# Helix and strand against a papain-family domain: a minibinder explored by mutation

The target is a peptidase C1A papain C-terminal domain-containing protein from Escallonia.

Target sequence: MSLRLLPYLLSGIKGILKVKIQRIQSLKDASEDEILQAIRKQPLGGATQLCWEFKKFSGNGVFEGANYKVKEKHTFLVVGYGIENGIKYYKIQNSWGTAWGEGGYAKIRRDLVTNISFPVL

Starting binder, a minibinder of 89 residues: MSEEEEELERELKRMIVKALHLFEDNPGIKKIDIIVSKDKKRVMLIYYDAGTGGRELAMAPASAPEPGDIIITVTYDPEDGILELRFTN

Here is the predicted structure of the unmutated complex.
Amino acid sequence: MSLRLLPYLLSGIKGILKVKIQRIQSLKDASEDEILQAIRKQPLGGATQLCWEFKKFSGNGVFEGANYKVKEKHTFLVVGYGIENGIKYYKIQNSWGTAWGEGGYAKIRRDLVTNISFPVL
Amino acid sequence: MSEEEEELERELKRMIVKALHLFEDNPGIKKIDIIVSKDKKRVMLIYYDAGTGGRELAMAPASAPEPGDIIITVTYDPEDGILELRFTN
């Protein structure tokens, strides 16, 4: 995404920017290795099922799920991956401020993440 | 550009991409507000669900914009594929 956003932020210029999106490319049929390679190229969209434990997550360690009571999902960005204590995870960036998780980020077990996709410009 | 400005632009671009995914996952959303704090150290995403049951989805911490915050209103037209960013101060 080659947007020039700082002039609007720094100078207070009011304005409208338009960005053409060709499609949202799903990775639902992609292998894990293909997903990891895609993460290295750009942030991906992803989602997980909501629960109180996720809403309250402190960011310590890898989030491994909970006893889910609702079907609602929450959308976030997938920005990294790794393994911690033998647990494969995605690193995610949330939109709930920096007090959530570890500075607004968290590690979540990979099988808990759905709706993995990215925009094509 | 300073390291802080580069990080702000990166964070804002990530929030814009997240807004796009929210529109894709939630067809009832009419617009999403991205809030940049006056000191430019916080970027938050707040969106409105104007579909059935429509309500503002307040994220924790739930907060209204404060005086001096920059509001970027994002809309998406899936027929045209156009994501529109409206900067209002």
């Amino acid at each position: 995404m080659s947007l020039r956003l700082l002039p609007y932020l720094l100078s207070g210029i009011k304005g409208i920017l338009k960005v053409k999106i060709q499609r949202i490319q799903s990775l639902k049929d992609a292998s894990e290795d293909e997903i990891l390679q895609a993460i290295r190229k750009q942030p991906l969209g992803g989602a997980t099922q909501l629960c109180w434990e996720f809403k309250k997550f402190s960011g310590n360690g890898v989030f491994e799920g909970a006893n889910y009571k609702v079907k609602e999902k929450h959308t976030f960005l997938v920005v990294g991956y790794g393994i911690e204590n033998g647990i494969k995870y995605y690193k995610i960036q949330n939109s709930w401020g920096t007090a959530w998780g570890e500075g607004g980020y968290a590690k979540i077990r990979r099988d808990l993440v759905t709706n993995i996709s990215f925009p094509v410009l | 550009m300073s390291e802080e400005e580069e990080e702000l632009e990166r964070e804002l671009k990530r929030m814009i991409v997240k807004a796009l995914h929210l529109f894709e996952d939630n067809p009832g959303i009419k617009k999403i507000d991205i809030i940049v704090s006056k000191d430019k150290k916080r970027v938050m995403l707040i969106y409105y669900d104007a579909g059935t049951g429509g309500r503002e989805l307040a994220m924790a911490p739930a907060s209204a914009p404060e005086p001096g915050d920059i509001i970027i209103t994002v809309t998406y037209d899936p027929e045209d594929g156009i994501l529109e960013l409206r900067f209002t101060n």

The structures described here are models, and whether each mutation strengthened, weakened or maintained binding was also estimated by computation, not measured.

## Helix 1 beside the target's first residues

Round 1 took the starting design as its template and made a single mutation, K13A. K13 sits on the binder's first helix, where its side chain hydrogen-bonded to the backbone of the target's M1 and L3 and also lay against L3. The change is predicted to be tolerated, with no real difference from the template, which stayed as it was. A13 kept only a light contact with M1, while the binder's I16 picked up L3 and V17 picked up M1. The lysine's hydrogen bonds were probably worth little overall, perhaps because a charged group gains less from such bonds when it must give up water to make them.

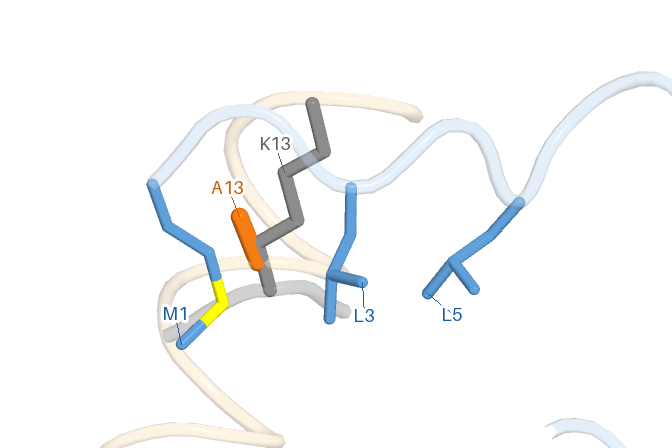
Close-up of K13A, with target residues M1, L3 and L5 drawn; the old side chain is gray, the new one orange and the target's residues blue. Dashes in these pictures mark polar contacts in a single prediction; some don't hold up in repeat predictions, and the text doesn't count them.

Round 2 paired E5K, near the start of helix 1, with L85R, on the binder's fourth strand. E5 had rested against the target's L10. L85 did two jobs: its backbone paired with that of the target's L17, and its side chain packed against the same leucine. Together the mutations are predicted to be severely damaging, and the template was kept. The model could no longer place the binder reliably, so there are no new contacts to read. Putting a charged arginine where a leucine had met a leucine is a likely contributor, but E5K changed at the same time and its share is unknown.

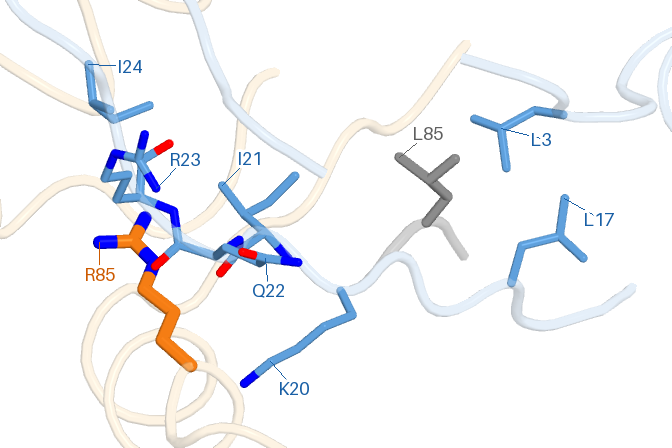
Close-up of L85R, the variant laid onto the earlier design's pose, with target residues L3, L17, K20, I21, Q22, R23 and I24 drawn.

In round 3, L8E and E24L altered the two ends of helix 1. L8 had packed against the target's L9, and E24 against its I24. The pair is predicted to be tolerated, level with the template, which did not change. E8 lost its hold on the target, whereas L24 stayed against I24. A leucine suits an isoleucine better than a glutamate does, so a gain at one end may have offset a loss at the other, though the two were never separated here.

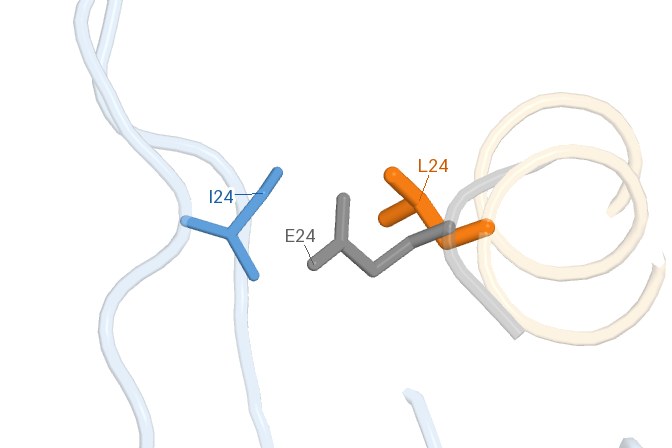
Close-up of E24L, with target residue I24 drawn.

Round 4 returned to position 13 with K13V and added M15K, also on helix 1. In the template, K13 made the backbone hydrogen bonds already described, and M15 packed against the target's Q93. This combination is predicted to be advantageous, and V13 and K15 were both carried into the template. V13 made light contact with M1, L3 and L5, and K15 only grazed Q93. An uncharged valine fits that greasy trio better than lysine does, and it offers more surface than the alanine of round 1. Still, M15K may have supplied some or all of the gain.

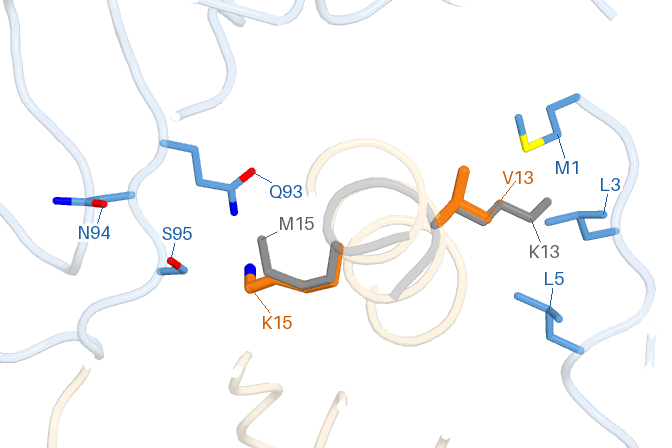
Close-up of K13V and M15K, with target residues M1, L3, L5, Q93, N94 and S95 drawn.

Round 5 combined E5F on helix 1 with I72T on strand 3. E5 now lay only lightly against the target's L6 and L10, and I72 was just within reach of L9. The double mutant is predicted to be tolerated, no better or worse than the template, which was retained. F5 settled against L10, while T72 had no lasting contact. Elsewhere the binder's V13 gained L5, but I16 let go of L5 and V17 of P119. The aromatic ring found a nonpolar partner, yet these losses nearby may have cancelled its value.

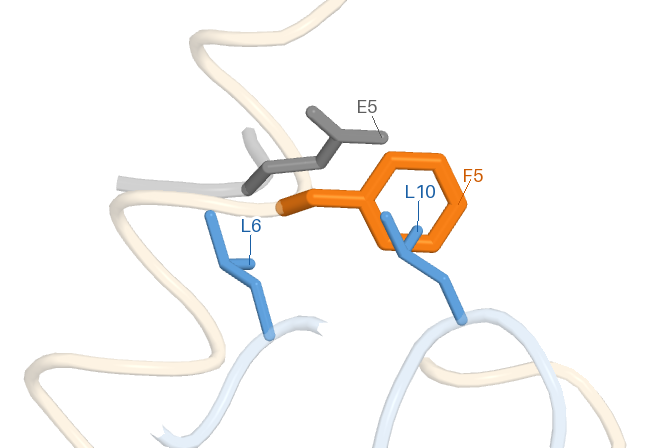
Close-up of E5F, with target residues L6 and L10 drawn.

## Strand 4 along the target's edge strand

Round 6 moved to the end of the binder with E84I and F87Q, both on strand 4. E84 had packed against the target's I16. F87 had its ring against Y8, and its backbone paired with that of G15. Together they are predicted to be severely damaging, so neither was kept. The binder again lost a dependable position in the model. Glutamine cannot replace the aromatic surface that F87 offered Y8, which is a plausible cause, but E84I was present too and cannot be cleared.

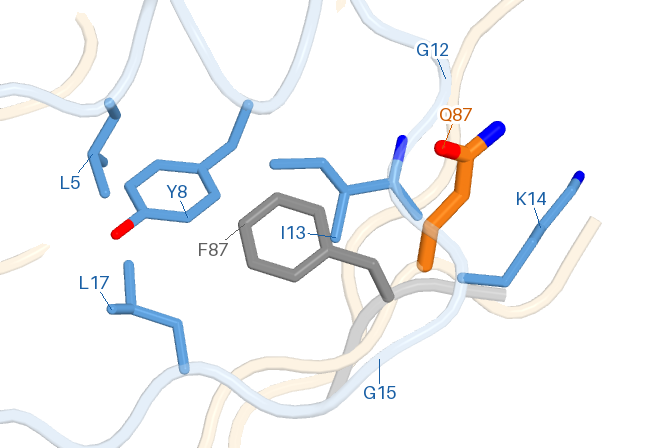
Close-up of F87Q, with target residues L5, Y8, G12, I13, K14, G15 and L17 drawn.

Round 7 was I82F, a single mutation on the same strand. I82 had lain across the target's K18 and K20. The larger side chain is predicted to be damaging, and the template stood. F82 touched the same two lysines, so the local contacts do not explain the result. Extra bulk in a strand that must sit close to its neighbor is one possible reason. The binder's H21 also lost its packing against F118, at the far end of helix 1.

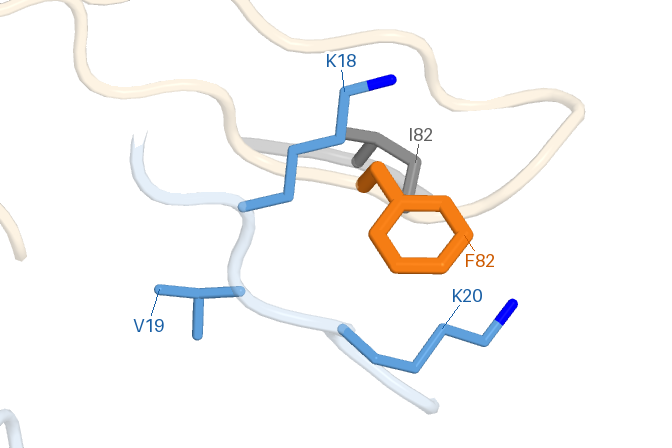
Close-up of I82F, with target residues K18, V19 and K20 drawn.

Round 8 tested M59F, in a binder loop, with G81D at the start of strand 4. M59 had packed against the target's K55 and W96. G81, which has no side chain, contributed a backbone pairing with I21. The two together are predicted to be severely damaging, and the template was unchanged. F59 gave up both K55 and W96 for a slight touch on T98. D81 kept the backbone pairing, but now pressed its side chain against I21, a poor partner for an acid. Either change could be responsible. Hydrogen bonds from the binder's K18 to S95 and from D25 to N115 also disappeared.

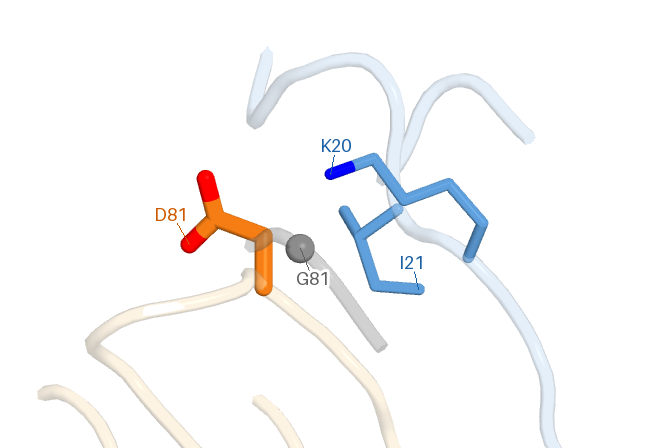
Close-up of G81D, with target residues K20 and I21 drawn.

Round 9 examined position 84 by itself, with E84W. The glutamate still packed against the target's I16. Tryptophan there is predicted to be damaging, and it was not adopted. W84 covered more of the target than E84 had, reaching K18 as well as I16, so a simple tally of local contacts points the wrong way. The lost negative charge, on a strand facing target lysines, may have mattered. Farther off, the binder's K18 let go of S95 and R14 of L77.

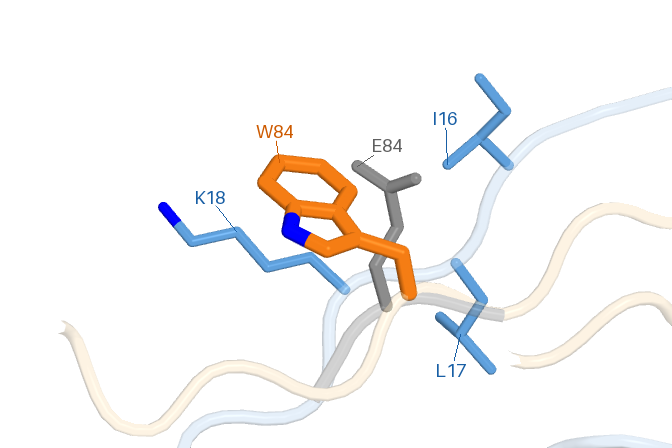
Close-up of E84W, with target residues I16, L17 and K18 drawn.

## The middle and far end of helix 1

Round 10 made one mutation, K18L, midway along helix 1. The lysine's side chain had hydrogen-bonded to the backbone of the target's T75 and to S95, and its length had packed against F76, L77 and S95. The change is predicted to be advantageous, and L18 joined V13 and K15 in the template. The leucine lay against T75, F76 and L77, giving up S95 and both hydrogen bonds. A nonpolar side chain probably suits F76 and L77 better, with no charge to be shielded from water.

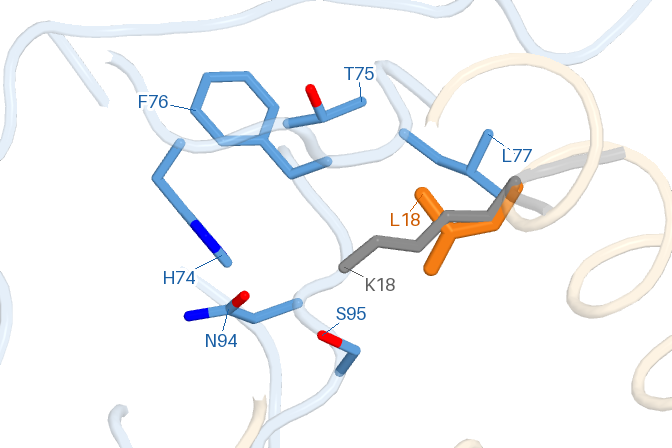
Close-up of K18L, with target residues H74, T75, F76, L77, N94 and S95 drawn.

Round 11 trimmed a side chain one turn further along, with L22V. L22 had packed against the target's T75. The mutation is predicted to be tolerated, and the template stayed in place. V22 still met T75, and the binder's D25 regained a hydrogen bond to N115, while R14 lost one to Y105. A single small contact with threonine probably does not demand the full size of leucine.

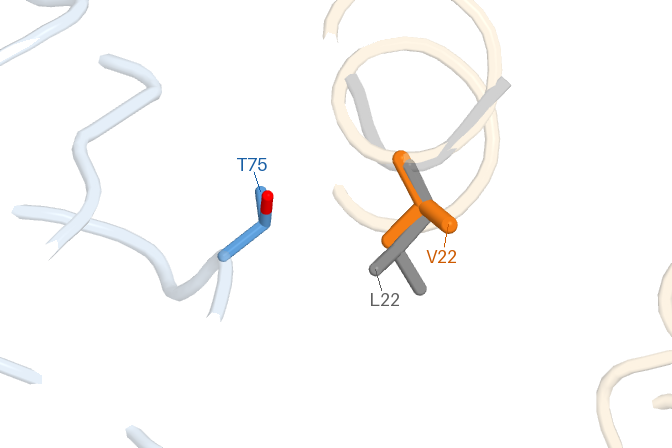
Close-up of L22V, with target residue T75 drawn.

Round 12 replaced an acid with its uncharged, slightly longer relative: D25Q, near the end of helix 1. D25 had hydrogen-bonded to the target's T75. Here too the prediction is neutral; the swap neither helped nor hurt, and D25 remained. Q25 kept the hydrogen bond and packed against T75 as well, and the neighboring N26 formed its own bond to that threonine. Threonine is uncharged, so a polar side chain without a charge can plausibly serve it equally well.

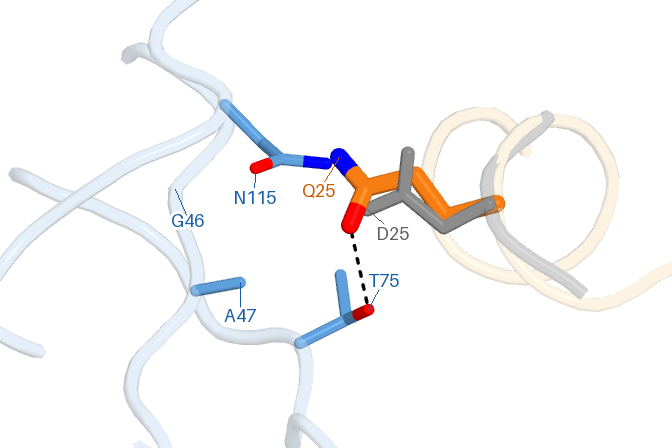
Close-up of D25Q, with target residues G46, A47, T75 and N115 drawn.

## The 57–61 loop and strands 1 and 3

Round 13 introduced A60P in the binder loop facing the target's W96. A60 had made no lasting contact. The proline is predicted to be tolerated, on a par with the template, which was not replaced. P60 did pack against W96, a reasonable match between nonpolar surfaces, but the binder's L57 lost its contact with K55. The new contact apparently brought no net benefit.

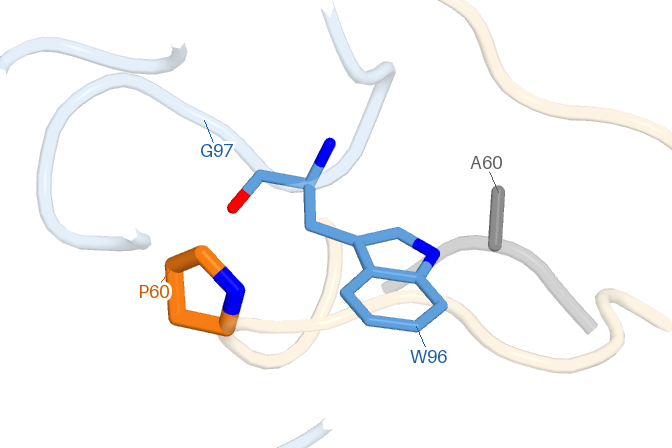
Close-up of A60P, the old binder laid onto the new pose, with target residues W96 and G97 drawn.

Round 14 enlarged a residue on strand 1 with V36Y. The valine had only brushed the target's L9. As predicted, binding held steady without improving, so V36 stayed. Y36 packed properly against L9, and the binder's E9 joined it there, but R14 lost its hydrogen bond to Q93. More surface on this leucine may have been paid for by that lost polar contact.

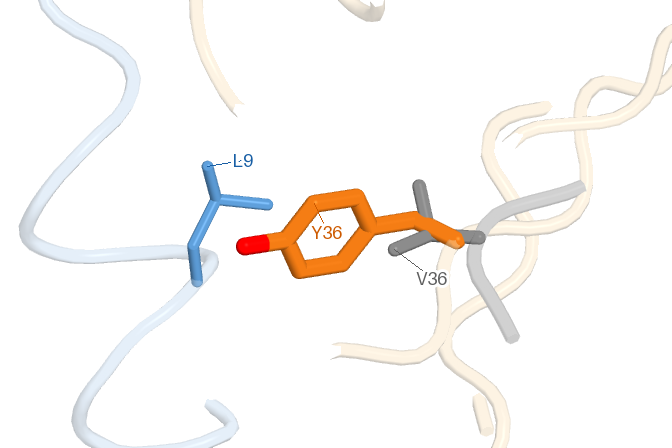
Close-up of V36Y, with target residue L9 drawn.

Round 15 joined I70E on strand 3 to R86K on strand 4. I70 had packed against the target's L9, and R86 against I16. The combination is predicted to be tolerated, and the template kept its original residues. E70 and K86 each held the same partner as before. R86K preserves the positive charge, which makes its mildness easy to accept. I70E is more surprising, and suggests that L9 is not fully enclosed there.

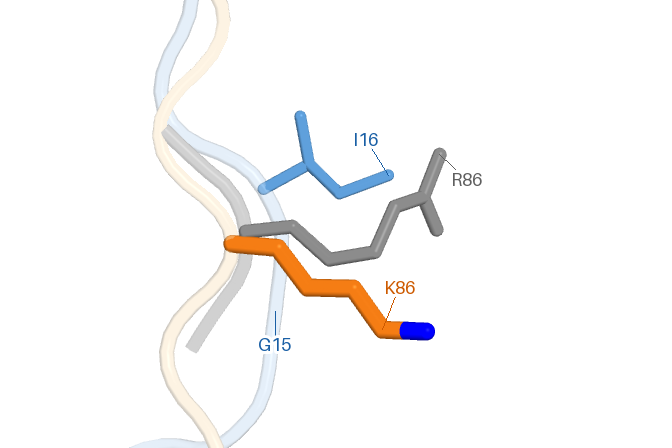
Close-up of R86K, with target residues G15 and I16 drawn.

## Both ends of helix 1, then strands 3 and 4

Round 16 changed L8I and D25E together. L8 had packed against the target's L9, and D25 had hydrogen-bonded to T75. This pair too is predicted to be tolerated, with nothing gained over the template. I8 met L9 only lightly, while E25 exchanged T75 for a hydrogen bond to N115. Both partners at position 25 are polar and uncharged, so the acid could plausibly trade one for the other at little cost.

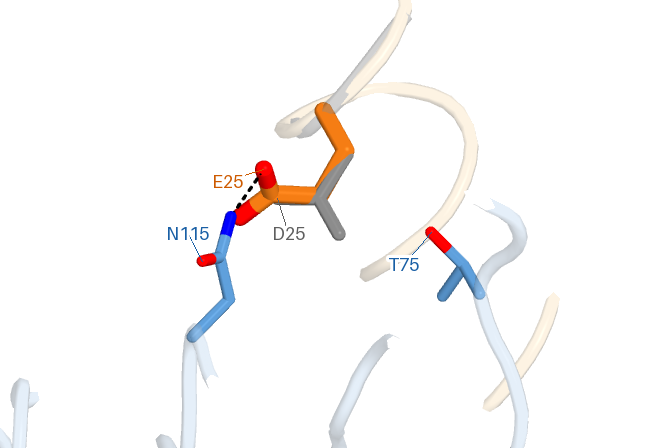
Close-up of D25E, with target residues T75 and N115 drawn.

Round 17 was T73L on strand 3, at a position where the threonine had no lasting contact with the target. It is predicted to be tolerated, and T73 was left in place. L73 did not reach the target either, so there was little at the interface for it to alter.

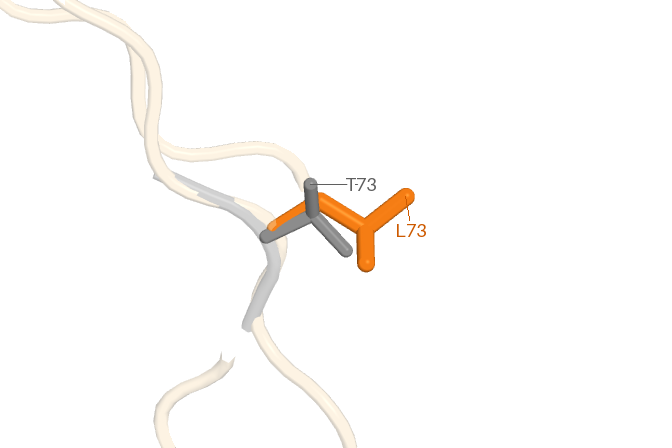
Close-up of T73L, where no target residue is close enough to be drawn.

Round 18 went back to position 82 with I82V. The isoleucine had packed against the target's K18 and K20. Valine is predicted to be tolerated, matching the template without surpassing it. V82 kept K18 and lost K20. Its size is close to that of isoleucine, which may be why so little changed, whereas the much larger phenylalanine had fared worse.

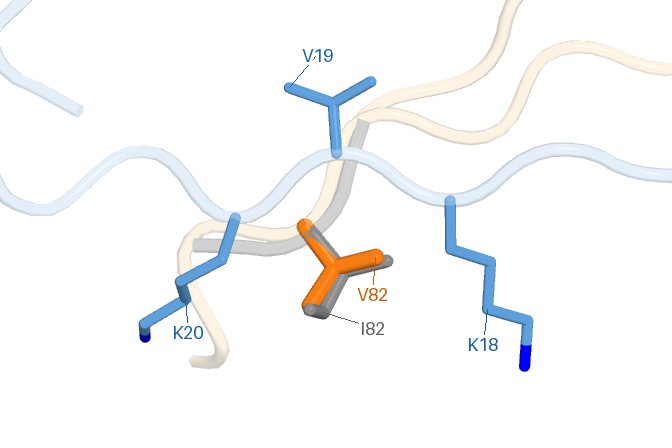
Close-up of I82V, with target residues K18, V19 and K20 drawn.

The best design overall was therefore the template set in round 10, carrying K13V, M15K and K18L. It is predicted to bind far better than the starting design, and the model places it with confidence.

Final binder: MSEEEEELERELVRKIVLALHLFEDNPGIKKIDIIVSKDKKRVMLIYYDAGTGGRELAMAPASAPEPGDIIITVTYDPEDGILELRFTN

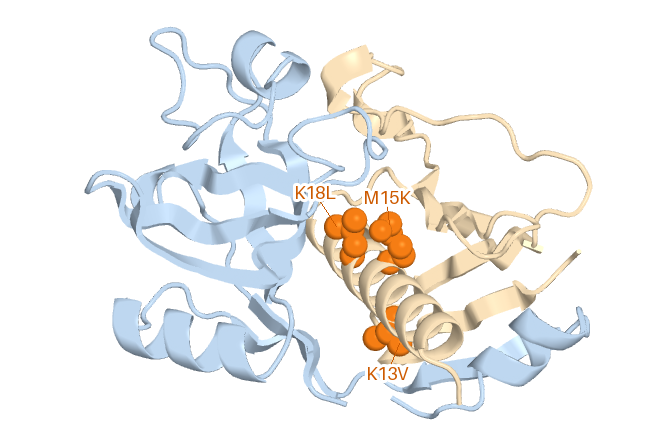
The whole final complex, with the target in pale blue, the binder in pale orange and the side chains that differ from the start as orange spheres.

## What this target wants from a binder

The predictions favor a binder that presents two surfaces: a helix with a largely nonpolar face, and a strand that pairs with the target's edge strand.

On helix 1, position 18 gives the clearest lesson. Facing the target's F76 and L77, leucine was favored over lysine even though hydrogen bonds were lost. Position 13, near M1, L3 and L5, points the same way more cautiously: alanine was merely neutral, and valine was tested only alongside M15K. The final model also relies on L12 against L5 and L9, L20 against I21, I24 and P119, and R14 hydrogen-bonded to Q93 and Y105. None of these three was mutated, so their importance is inferred from contacts alone.

On strand 4, the backbones of G81, L83, L85 and F87 pair with the target's I21, V19, L17 and G15. The side chains here appear less forgiving. Position 82 accepted valine but not phenylalanine, which favors a medium-sized, nonpolar residue. Glutamate is the safest choice at 84, since tryptophan did worse alone. It is prudent to keep leucine at 85, an aromatic residue at 87, glycine at 81 and methionine at 59, although each was tested only within a damaging pair.

Other positions allowed more freedom. Position 25 accepted several polar side chains near T75 and N115, position 22 accepted a smaller nonpolar residue, and 36, 60 and 73 tolerated change without reward. Contacts that come and go, such as L57 with K55, were lost in many neutral rounds and make poor guides. A new contact is not in itself an improvement: the predictions reward nonpolar side chains on the target's greasy patches, and penalize bulk on the pairing strand.